# Mutating a minibinder against a phage virion structural protein

A helical tyrosine stands out at this binding site, beside a strand that offers its backbone for hydrogen bonding. Both belong to the target, a virion structural protein (possibly a single domain of it) from unclassified Caudoviricetes.

Target sequence: MLSFDNGVGTEFIALNRLPEYMRTDYESSKFSNAVRDGTIACEYGHPKLTGNAETDYKRATSINCNNGAALVIGIDPVHEKAKLIGFNVYIRPFGPFHDRIHAMIKKGIPMRLGVRGLKNADGILKEIITFDILSD

Starting minibinder, 70 residues: LSKKVEDLTRKEKFKLVKKAYGGLMDGDPDAIPELSDEVVEDLVDNSPEFVIEFLKRMFTQKEIDEILSQ

Predicted structure:
């Protein structure tokens, strides 16, 4: 669940929800560089999939700024007894859904991050594209 | 002898696509969507540019060589 403080949402994402390279190479990863560059936007909800593999791949591997709801502003490692257990992901409301996110915060409507990425047939996440903002 | 993805046979592309596709969403997808053999054959035959791009994205050359050596 996203916890909001001073306009910043934070959620812990366990290692098993992240690509293997985040275990050893997270500081130098392409995704971490894109976060530092301010280019990773969260969309409002996951993209709707059509069931066509090629169409769905093209949609899922891109960020549609028309559905932008937040910006990923940080991703920091979390250790427990010197063992990396996951990352805190920090977001700030941004884009066309900015006002909706703020209204949801004010009403106490729970929100969470959903990981969007490319999994292989063994269920191993090979690449992360972004986090999407989900509400139940 | 390593093959470029562009030079793989139809059978080799089929085998690799079956291993490469497992889903696109959520940190906890319960079911890995399995593409039917018919869907994979259609992609390999009728979407060659997508298949090449996708395989290059999902595998290193070393992984391709290992899978095809099995």
């Amino acid at each position: 669940m996203l916890s909001f403080d001073n306009g910043v949402g934070t959620e812990f994402i366990a290692l098993n929800r992240l690509p293997e390279y985040m275990r050893t190479d997270y500081e130098s990863s392409k995704f971490s560089n894109a976060v530092r560059d301010g280019t990773i936007a969260c969309e409002y909800g996951h993209p709707k999939l059509t069931g066509n593999a090629e169409t769905d791949y093209k949609r899922a591997t891109s960020i549609n700024c028309n559905n932008g709801a937040a910006l990923v502003i940080g991703i920091d490692p979390v250790h427990e007894k010197a063992k990396l257990i996951g990352f805190n992901v920090y977001i700030r409301p941004f884009g066309p859904f900015h006002d909706r996110i703020h209204a949801m915060i004010k009403k106490g409507i729970p929100m969470r991050l959903g990981v969007r990425g490319l999994k292989n047939a063994d269920g191993i996440l090979k690449e992360i594209i972004t986090f999407d903002i989900l509400s139940d | 002898l390593s093959k470029k993805v562009e030079d793989l046979t139809r059978k080799e592309k089929f085998k690799l696509v079956k291993k490469a596709y497992g889903g696109l969403m959520d940190g906890d997808p319960d079911a890995i969507p399995e593409l039917s053999d018919e869907v994979v054959e259609d992609l390999v035959d009728n979407s060659p540019e997508f298949v090449i791009e996708f395989l290059k994205r999902m595998f290193t050359q070393k992984e391709i060589d290992e899978i095809l050596s099995q």

All structures and binding outcomes here come from computation, not experiment. Each design mutates the baseline, meaning the best binder so far.

## Design 1: Met58 to Asn

Met58, in the binder's third helix, rests against target Leu118, Asn120 and Lys126. Relative to the baseline, Asn is predicted to disfavor complex formation.

Asn58 trades that packing for a hydrogen bond to target Tyr57, while binder Arg57 loses its own bond to that tyrosine. The exchange probably does not repay the lost packing.

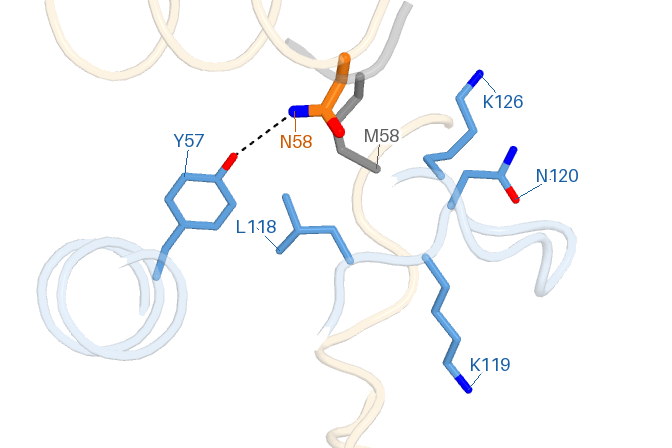
Met58 to Asn, with the old side chain gray, the new one orange, and target residues including Tyr57, Leu118 and Lys126 blue. These views use one predicted model apiece and draw its polar contacts as dashes; the text counts only contacts that most of the models share.

## Design 2: Leu24 to Asp, Asp26 to Leu, Phe54 to Met

Binder Leu24 lies against target Leu49, Asp56, Tyr57 and Ala60. Asp26 bonds through its backbone to target His46 and Val115, and Phe54 touches target Tyr57. The variant performs worse than the baseline in the prediction.

Asp24 forms a salt bridge with target Lys119, Leu26 loses the backbone bonds, and Met54 keeps the tyrosine contact. Disturbed strand pairing may be responsible, but no single mutation can be blamed.

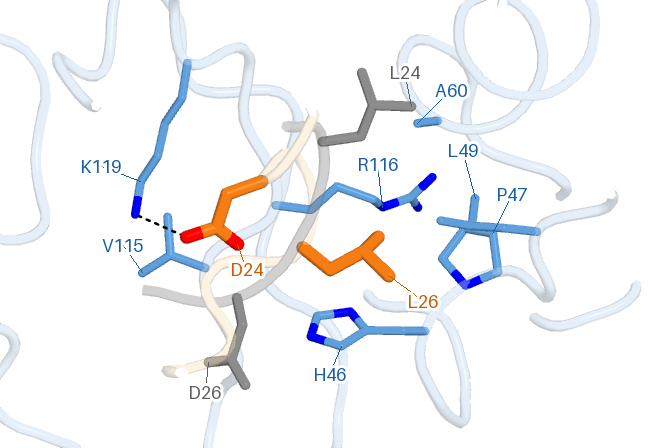
Asp26 to Leu and Leu24 to Asp, near target His46, Leu49, Arg116 and Lys119.

## Design 3: Ala20 to Gly

Ala20, in the binder's first helix, only grazes target Lys119, Asn120 and Ala121. With Gly, predicted binding moves upward, and the mutation is carried forward.

Gly20 grazes the same residues, and binder Arg57 stops packing against target Tyr57. These contacts do not explain the gain.

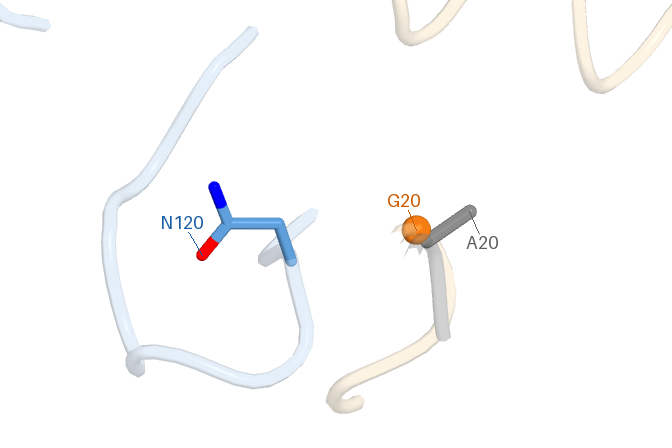
Ala20 to Gly, beside target Asn120.

## Design 4: Gly23 to Leu

Gly23, in the binder's strand, shares a backbone hydrogen bond with target Lys119. The binder bearing Leu is expected to stick better than the baseline, so Leu23 is kept.

Leu23 settles against target Asp56, Tyr57 and Ala60. Binder Leu24 leaves the latter two and reaches target Val115, while binder Tyr21 engages target Ala53 and Tyr57. The added side chain apparently lets this segment cover more nonpolar surface.

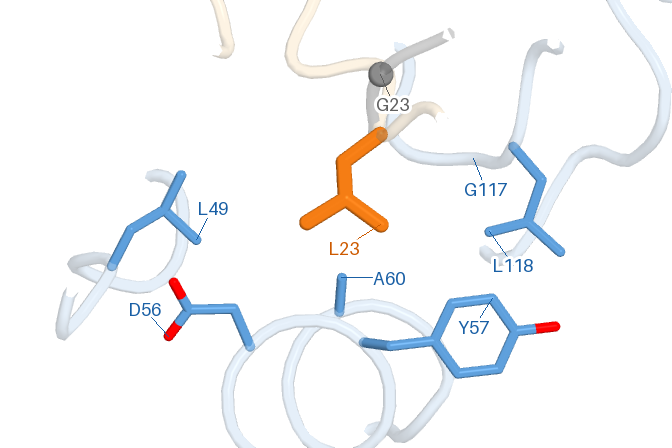
Gly23 to Leu, among target Leu49, Asp56, Tyr57 and Ala60.

## Design 5: Met58 to Asn

Binder Met58 now touches target Leu118 and Lys126, but no longer Asn120. This time Asn registers as essentially no change in computed binding, and Met stays.

Asn58 again bonds to target Tyr57. Perhaps methionine has less packing to lose here: a mutation's effect depends on its background.

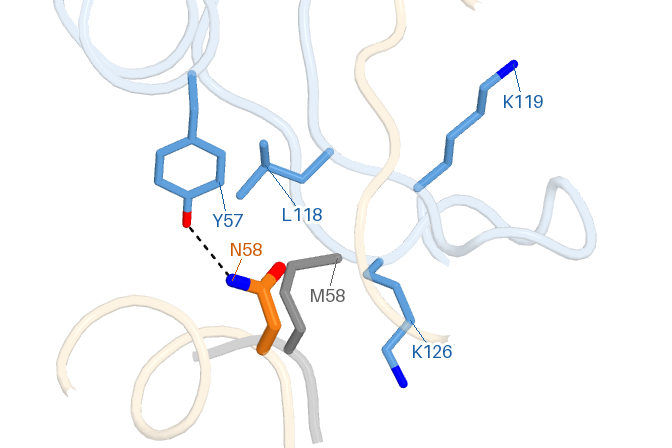
Met58 to Asn, near target Tyr57, Leu118 and Lys126.

## Design 6: Gly20 to Ile, Met25 to Glu, Glu63 to Tyr

Binder Gly20 skims the target, Met25 nestles among target His46, Pro47, Leu49, Ala60 and Arg116, and Glu63 pairs with target Lys126. Together the mutations are predicted to strongly disfavor complex formation.

No reliable bound arrangement emerges. Crowding at position 20, a buried charge at 25 and a lost salt bridge at 63 are all possible causes.

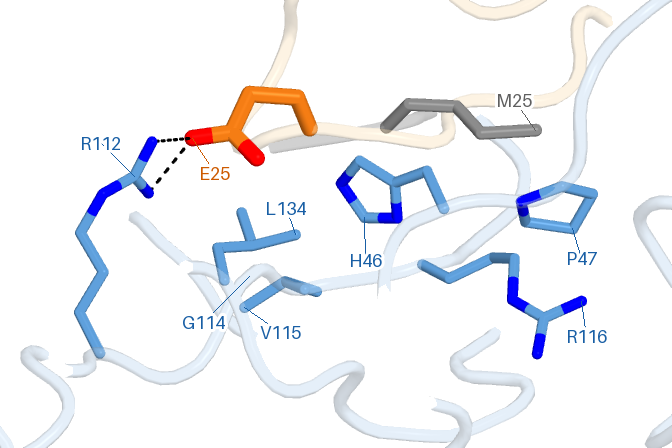
Met25 to Glu, with target His46, Pro47, Val115 and Arg116.

## Design 7: Phe54 to Tyr

Phe54, in the binder's third helix, leans on target Tyr57. In the model, the Tyr variant performs far worse than the baseline.

Tyr54 keeps that contact, but binder Tyr21 loses its packing against the same target ring. The added hydroxyl may disturb this cluster, though the visible change is small for such a loss.

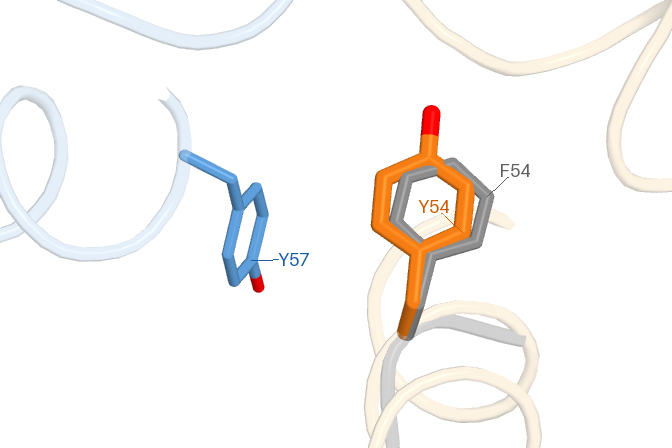
Phe54 to Tyr, beside target Tyr57.

## Design 8: Leu24 to Gly, Met25 to Phe, Val44 to Leu

Binder Leu24 touches target Val115, Gly117 and Leu125, Met25 occupies the patch around target Pro47, and Val44 has no lasting target contact. Predicted binding stays about level, and the baseline stands.

Gly24 loses the packing but retains the backbone bond to target Gly117, Phe25 keeps methionine's partners, and Leu44 stays uninvolved. The backbone may matter most at position 24, unless the other mutations compensate.

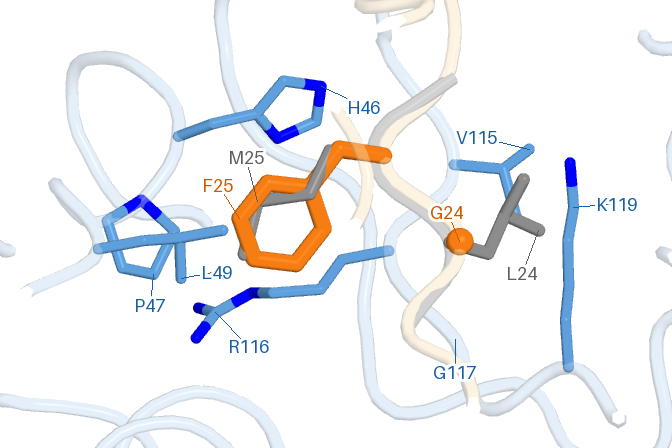
Met25 to Phe and Leu24 to Gly, near target His46, Pro47, Val115 and Gly117.

## Design 9: Asp26 to Phe, Ser47 to Met, Arg57 to Ser

Binder Asp26 and Arg57 form salt bridges with target Arg17 and Glu127 respectively, and Ser47 hydrogen-bonds to target Glu54. The mutated binder is expected to stick far worse than the baseline.

It cannot be placed with confidence. The combined loss of polar partnerships is a plausible cause.

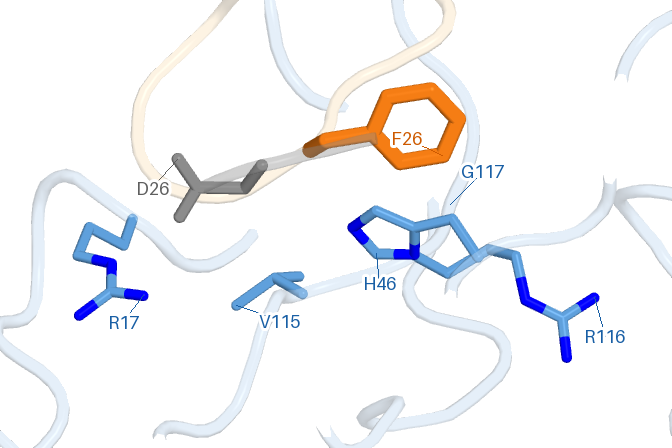
Asp26 to Phe, overlaid on the earlier design's pose, with target Arg17, His46 and Val115.

## Design 10: Met25 to Phe

Binder Met25 contacts target His46, Pro47, Leu49, Ala60 and Arg116. Phe alone amounts to no real change in predicted binding and is not adopted.

The ring meets the same residues, suggesting that this patch accepts either a flexible or an aromatic hydrophobic group.

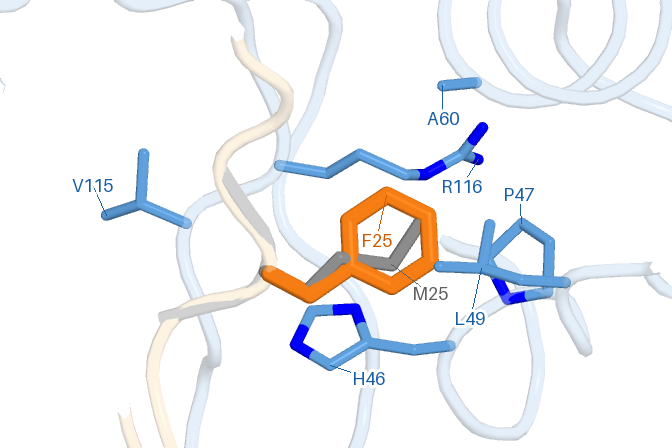
Met25 to Phe, among target His46, Pro47, Leu49, Ala60 and Arg116.

## Design 11: Phe50 to Asp

Phe50, in the binder's third helix, lies against target Glu54 and Tyr57. Asp is computed to strongly disfavor complex formation.

The model finds no dependable placement. The likely problem is that Asp removes a broad packing surface and puts negative charge near the target's glutamate.

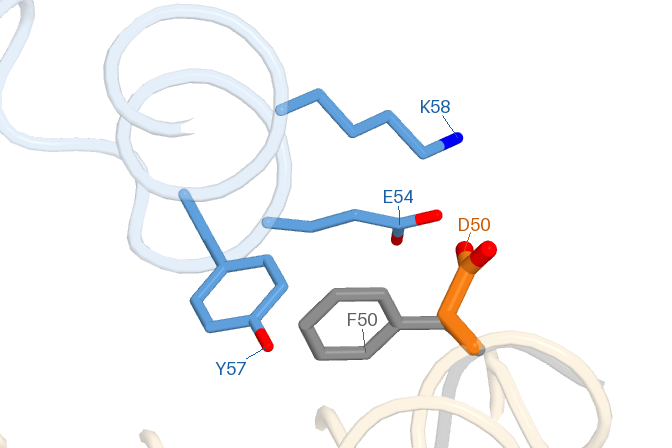
Phe50 to Asp, overlaid on the earlier design's pose, with target Glu54, Tyr57 and Lys58.

## Design 12: Gly20 to Lys

Binder Gly20 lightly brushes target Lys119, Asn120 and Ala121. The Lys variant is predicted to perform far worse than the baseline.

Lys20 finds no stable partner. Binder Leu24 loses packing with target Val115 and Gly117, and Met58 with target Lys126. Since Gly also outperforms Ala, a side chain here may hinder close seating.

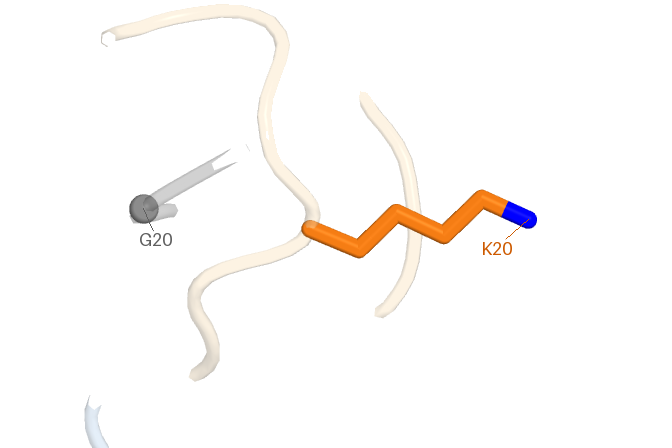
Gly20 to Lys, with the old binder overlaid on the new pose and no target residue near enough to draw.

## Design 13: Gly22 to Gln, Ser47 to Met, Arg57 to Phe

Binder Gly22 bonds to the backbone of target Lys119, Ser47 bonds to target Glu54, and Arg57 meets target Thr61, Leu118 and Glu127. Predicted binding moves sharply downward.

The bound geometry is uncertain. Lost polar bonds or new bulk just before the binder's strand could each contribute.

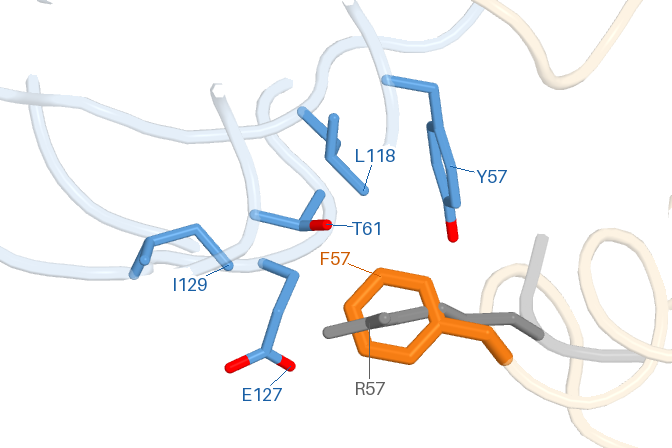
Arg57 to Phe, near target Tyr57, Thr61, Leu118 and Glu127.

## Design 14: Gly22 to Val

Here binder Gly22, the loop residue bonded to target Lys119, changes alone. The binder bearing Val is expected to stick far worse than the baseline.

Val22 keeps the bond and adds packing with target Lys119, Asn120 and Ala121, while binder Leu24 loses target Val115. A branched side chain may strain the loop, so added contact need not help.

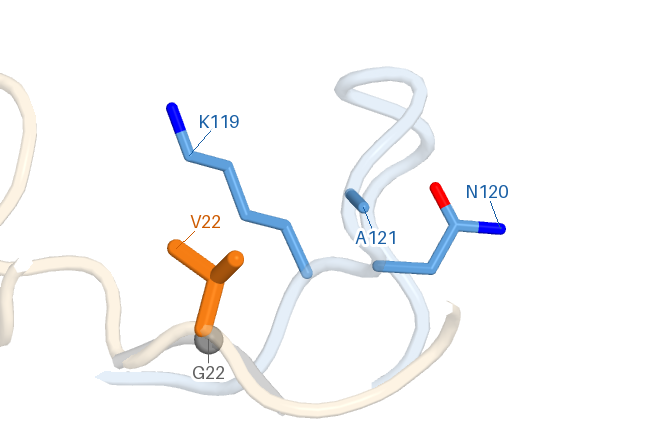
Gly22 to Val, beside target Lys119, Asn120 and Ala121.

## Design 15: Ile32 to Lys, Phe54 to Met, Met58 to Asn

Binder Ile32 touches target Leu49, Phe54 touches target Tyr57, and Met58 touches target Leu118 and Lys126. The combination is a predicted improvement on the baseline, and all three mutations are carried forward.

Lys32 hydrogen-bonds to the backbone of target Gly51. Met54 and Asn58 both pack against target Tyr57, with Asn58 also bonding to it, and binder Asp26 gains a bond to the backbone of target Val115. Flexible Met54 may help Asn58 settle against the ring, but the credit cannot be divided.

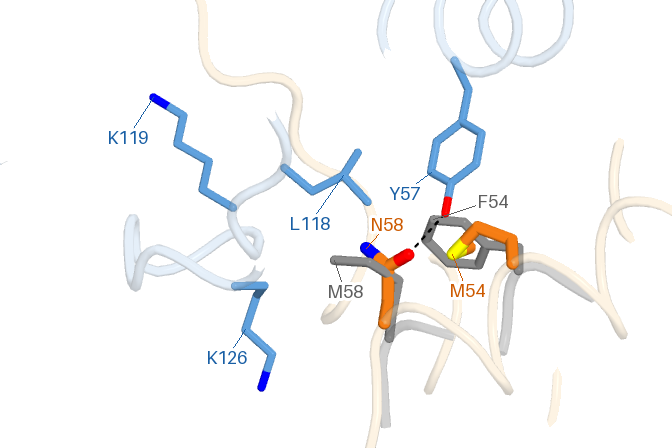
Met58 to Asn and Phe54 to Met, near target Tyr57, Leu118 and Lys126.

## Design 16: Leu43 to Val, Phe50 to Tyr, Glu63 to Asn

Binder Leu43 just reaches target Ala53 and Glu54, Phe50 covers target Glu54 and Tyr57, and Glu63 pairs with target Lys126. In the model, these mutations strongly disfavor complex formation.

No trustworthy complex results. A poorly accommodated hydroxyl at position 50 or the missing salt bridge might explain this.

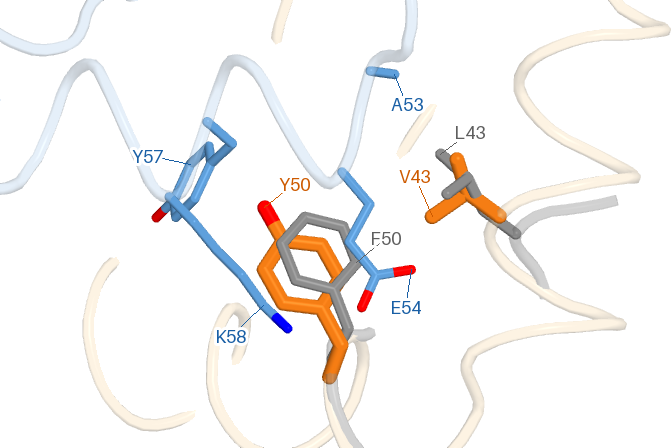
Phe50 to Tyr and Leu43 to Val, overlaid on the earlier design's pose, with target Ala53, Glu54 and Tyr57.

## Design 17: Glu34 to Leu

Glu34, in a binder loop, makes only glancing contact with target Ala121. The Leu variant is predicted to perform on par with the baseline, so Glu stays.

Leu34 does pack against that alanine, but the contact is probably too peripheral to matter.

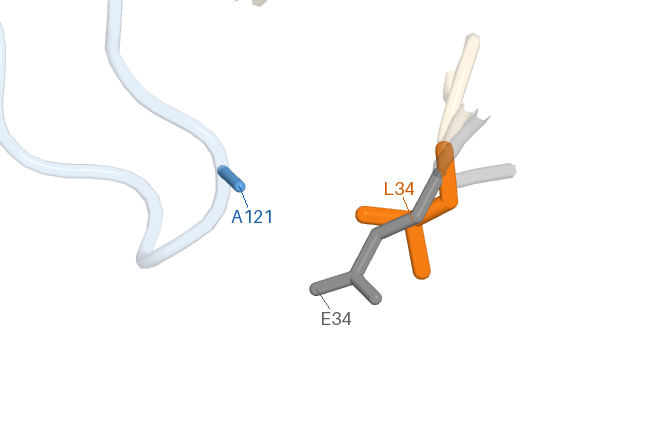
Glu34 to Leu, beside target Ala121.

## Design 18: Asp26 to Leu

Just past the binder's strand, Asp26 forms a salt bridge with target Arg17 and hydrogen bonds with target His46 and Val115. With Leu, computed binding falls steeply.

Leu26 instead lies against target His46, Leu49 and Arg116. The binder shifts, and its Lys19 and Gly22 lose their backbone bonds to the target. Aspartate's polar network seems to hold the strand in register.

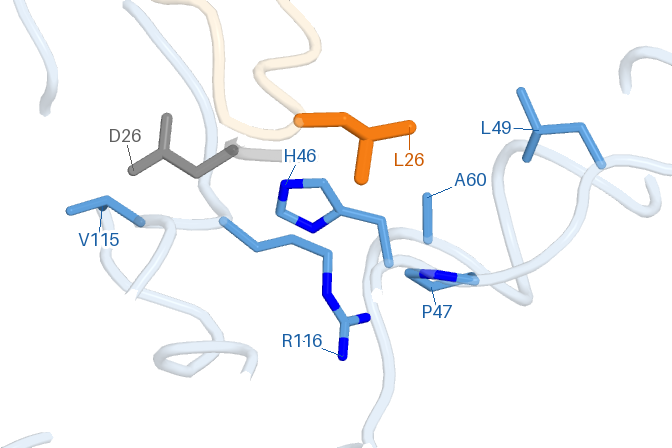
Asp26 to Leu, with the old binder overlaid on the new pose, near target His46, Leu49 and Arg116.

## Design 19: Tyr21 to Asp

Binder Tyr21, in a loop, rests against target Ala53 and Tyr57 and bonds to the alanine's backbone. The binder bearing Asp is expected to stick far worse than the baseline.

Asp21 hardly reaches target Tyr57. Binder Lys19 loses its bond to target Ala121, and Leu23 its packing with target Leu49 and Asp56. The aromatic ring probably braces this whole segment.

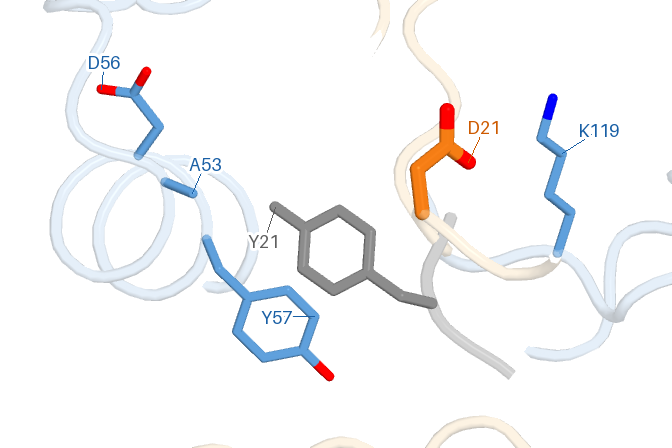
Tyr21 to Asp, near target Ala53, Asp56, Tyr57 and Lys119.

## The resulting binder

The best binder is design 15, which carries Ala20 to Gly, Gly23 to Leu, Ile32 to Lys, Phe54 to Met and Met58 to Asn. It is predicted to bind far better than the start, with a confidently modelled interface.

Final sequence: LSKKVEDLTRKEKFKLVKKGYGLLMDGDPDAKPELSDEVVEDLVDNSPEFVIEMLKRNFTQKEIDEILSQ

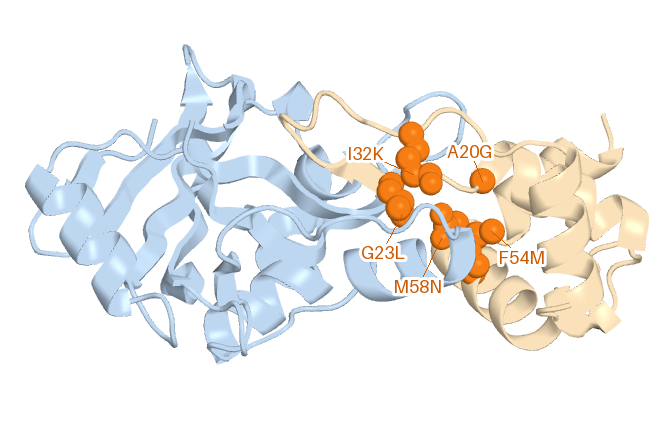
The whole final complex, with the target pale blue, the binder pale orange, and side chains that differ from the start as orange spheres.

## What this target wants from a binder

The predictions favor a binder segment whose backbone, at positions 19, 22, 24 and 26, pairs with target Ala121, Lys119, Gly117 and Val115. Glycine is preferred at binder positions 20 and 22, and Asp at 26, facing target Arg17. Hydrophobic side chains suit the strand between them: Leu at 23, and Met or Phe at 25. The side chain at 24 appears less critical.

Around target Tyr57, the favored arrangement combines binder Tyr21, Leu23 and Phe50 with Met54 and Asn58, the last two supported only as a set with Lys32. Binder Ser47, Arg57 and Glu63 supply polar partners for target Glu54, Glu127 and Lys126, although none is tested alone.

The predictions argue against bulk at binder positions 20 and 22, Asp in place of the rings at 21 and 50, Tyr at 54, and a hydrophobic replacement for Asp26.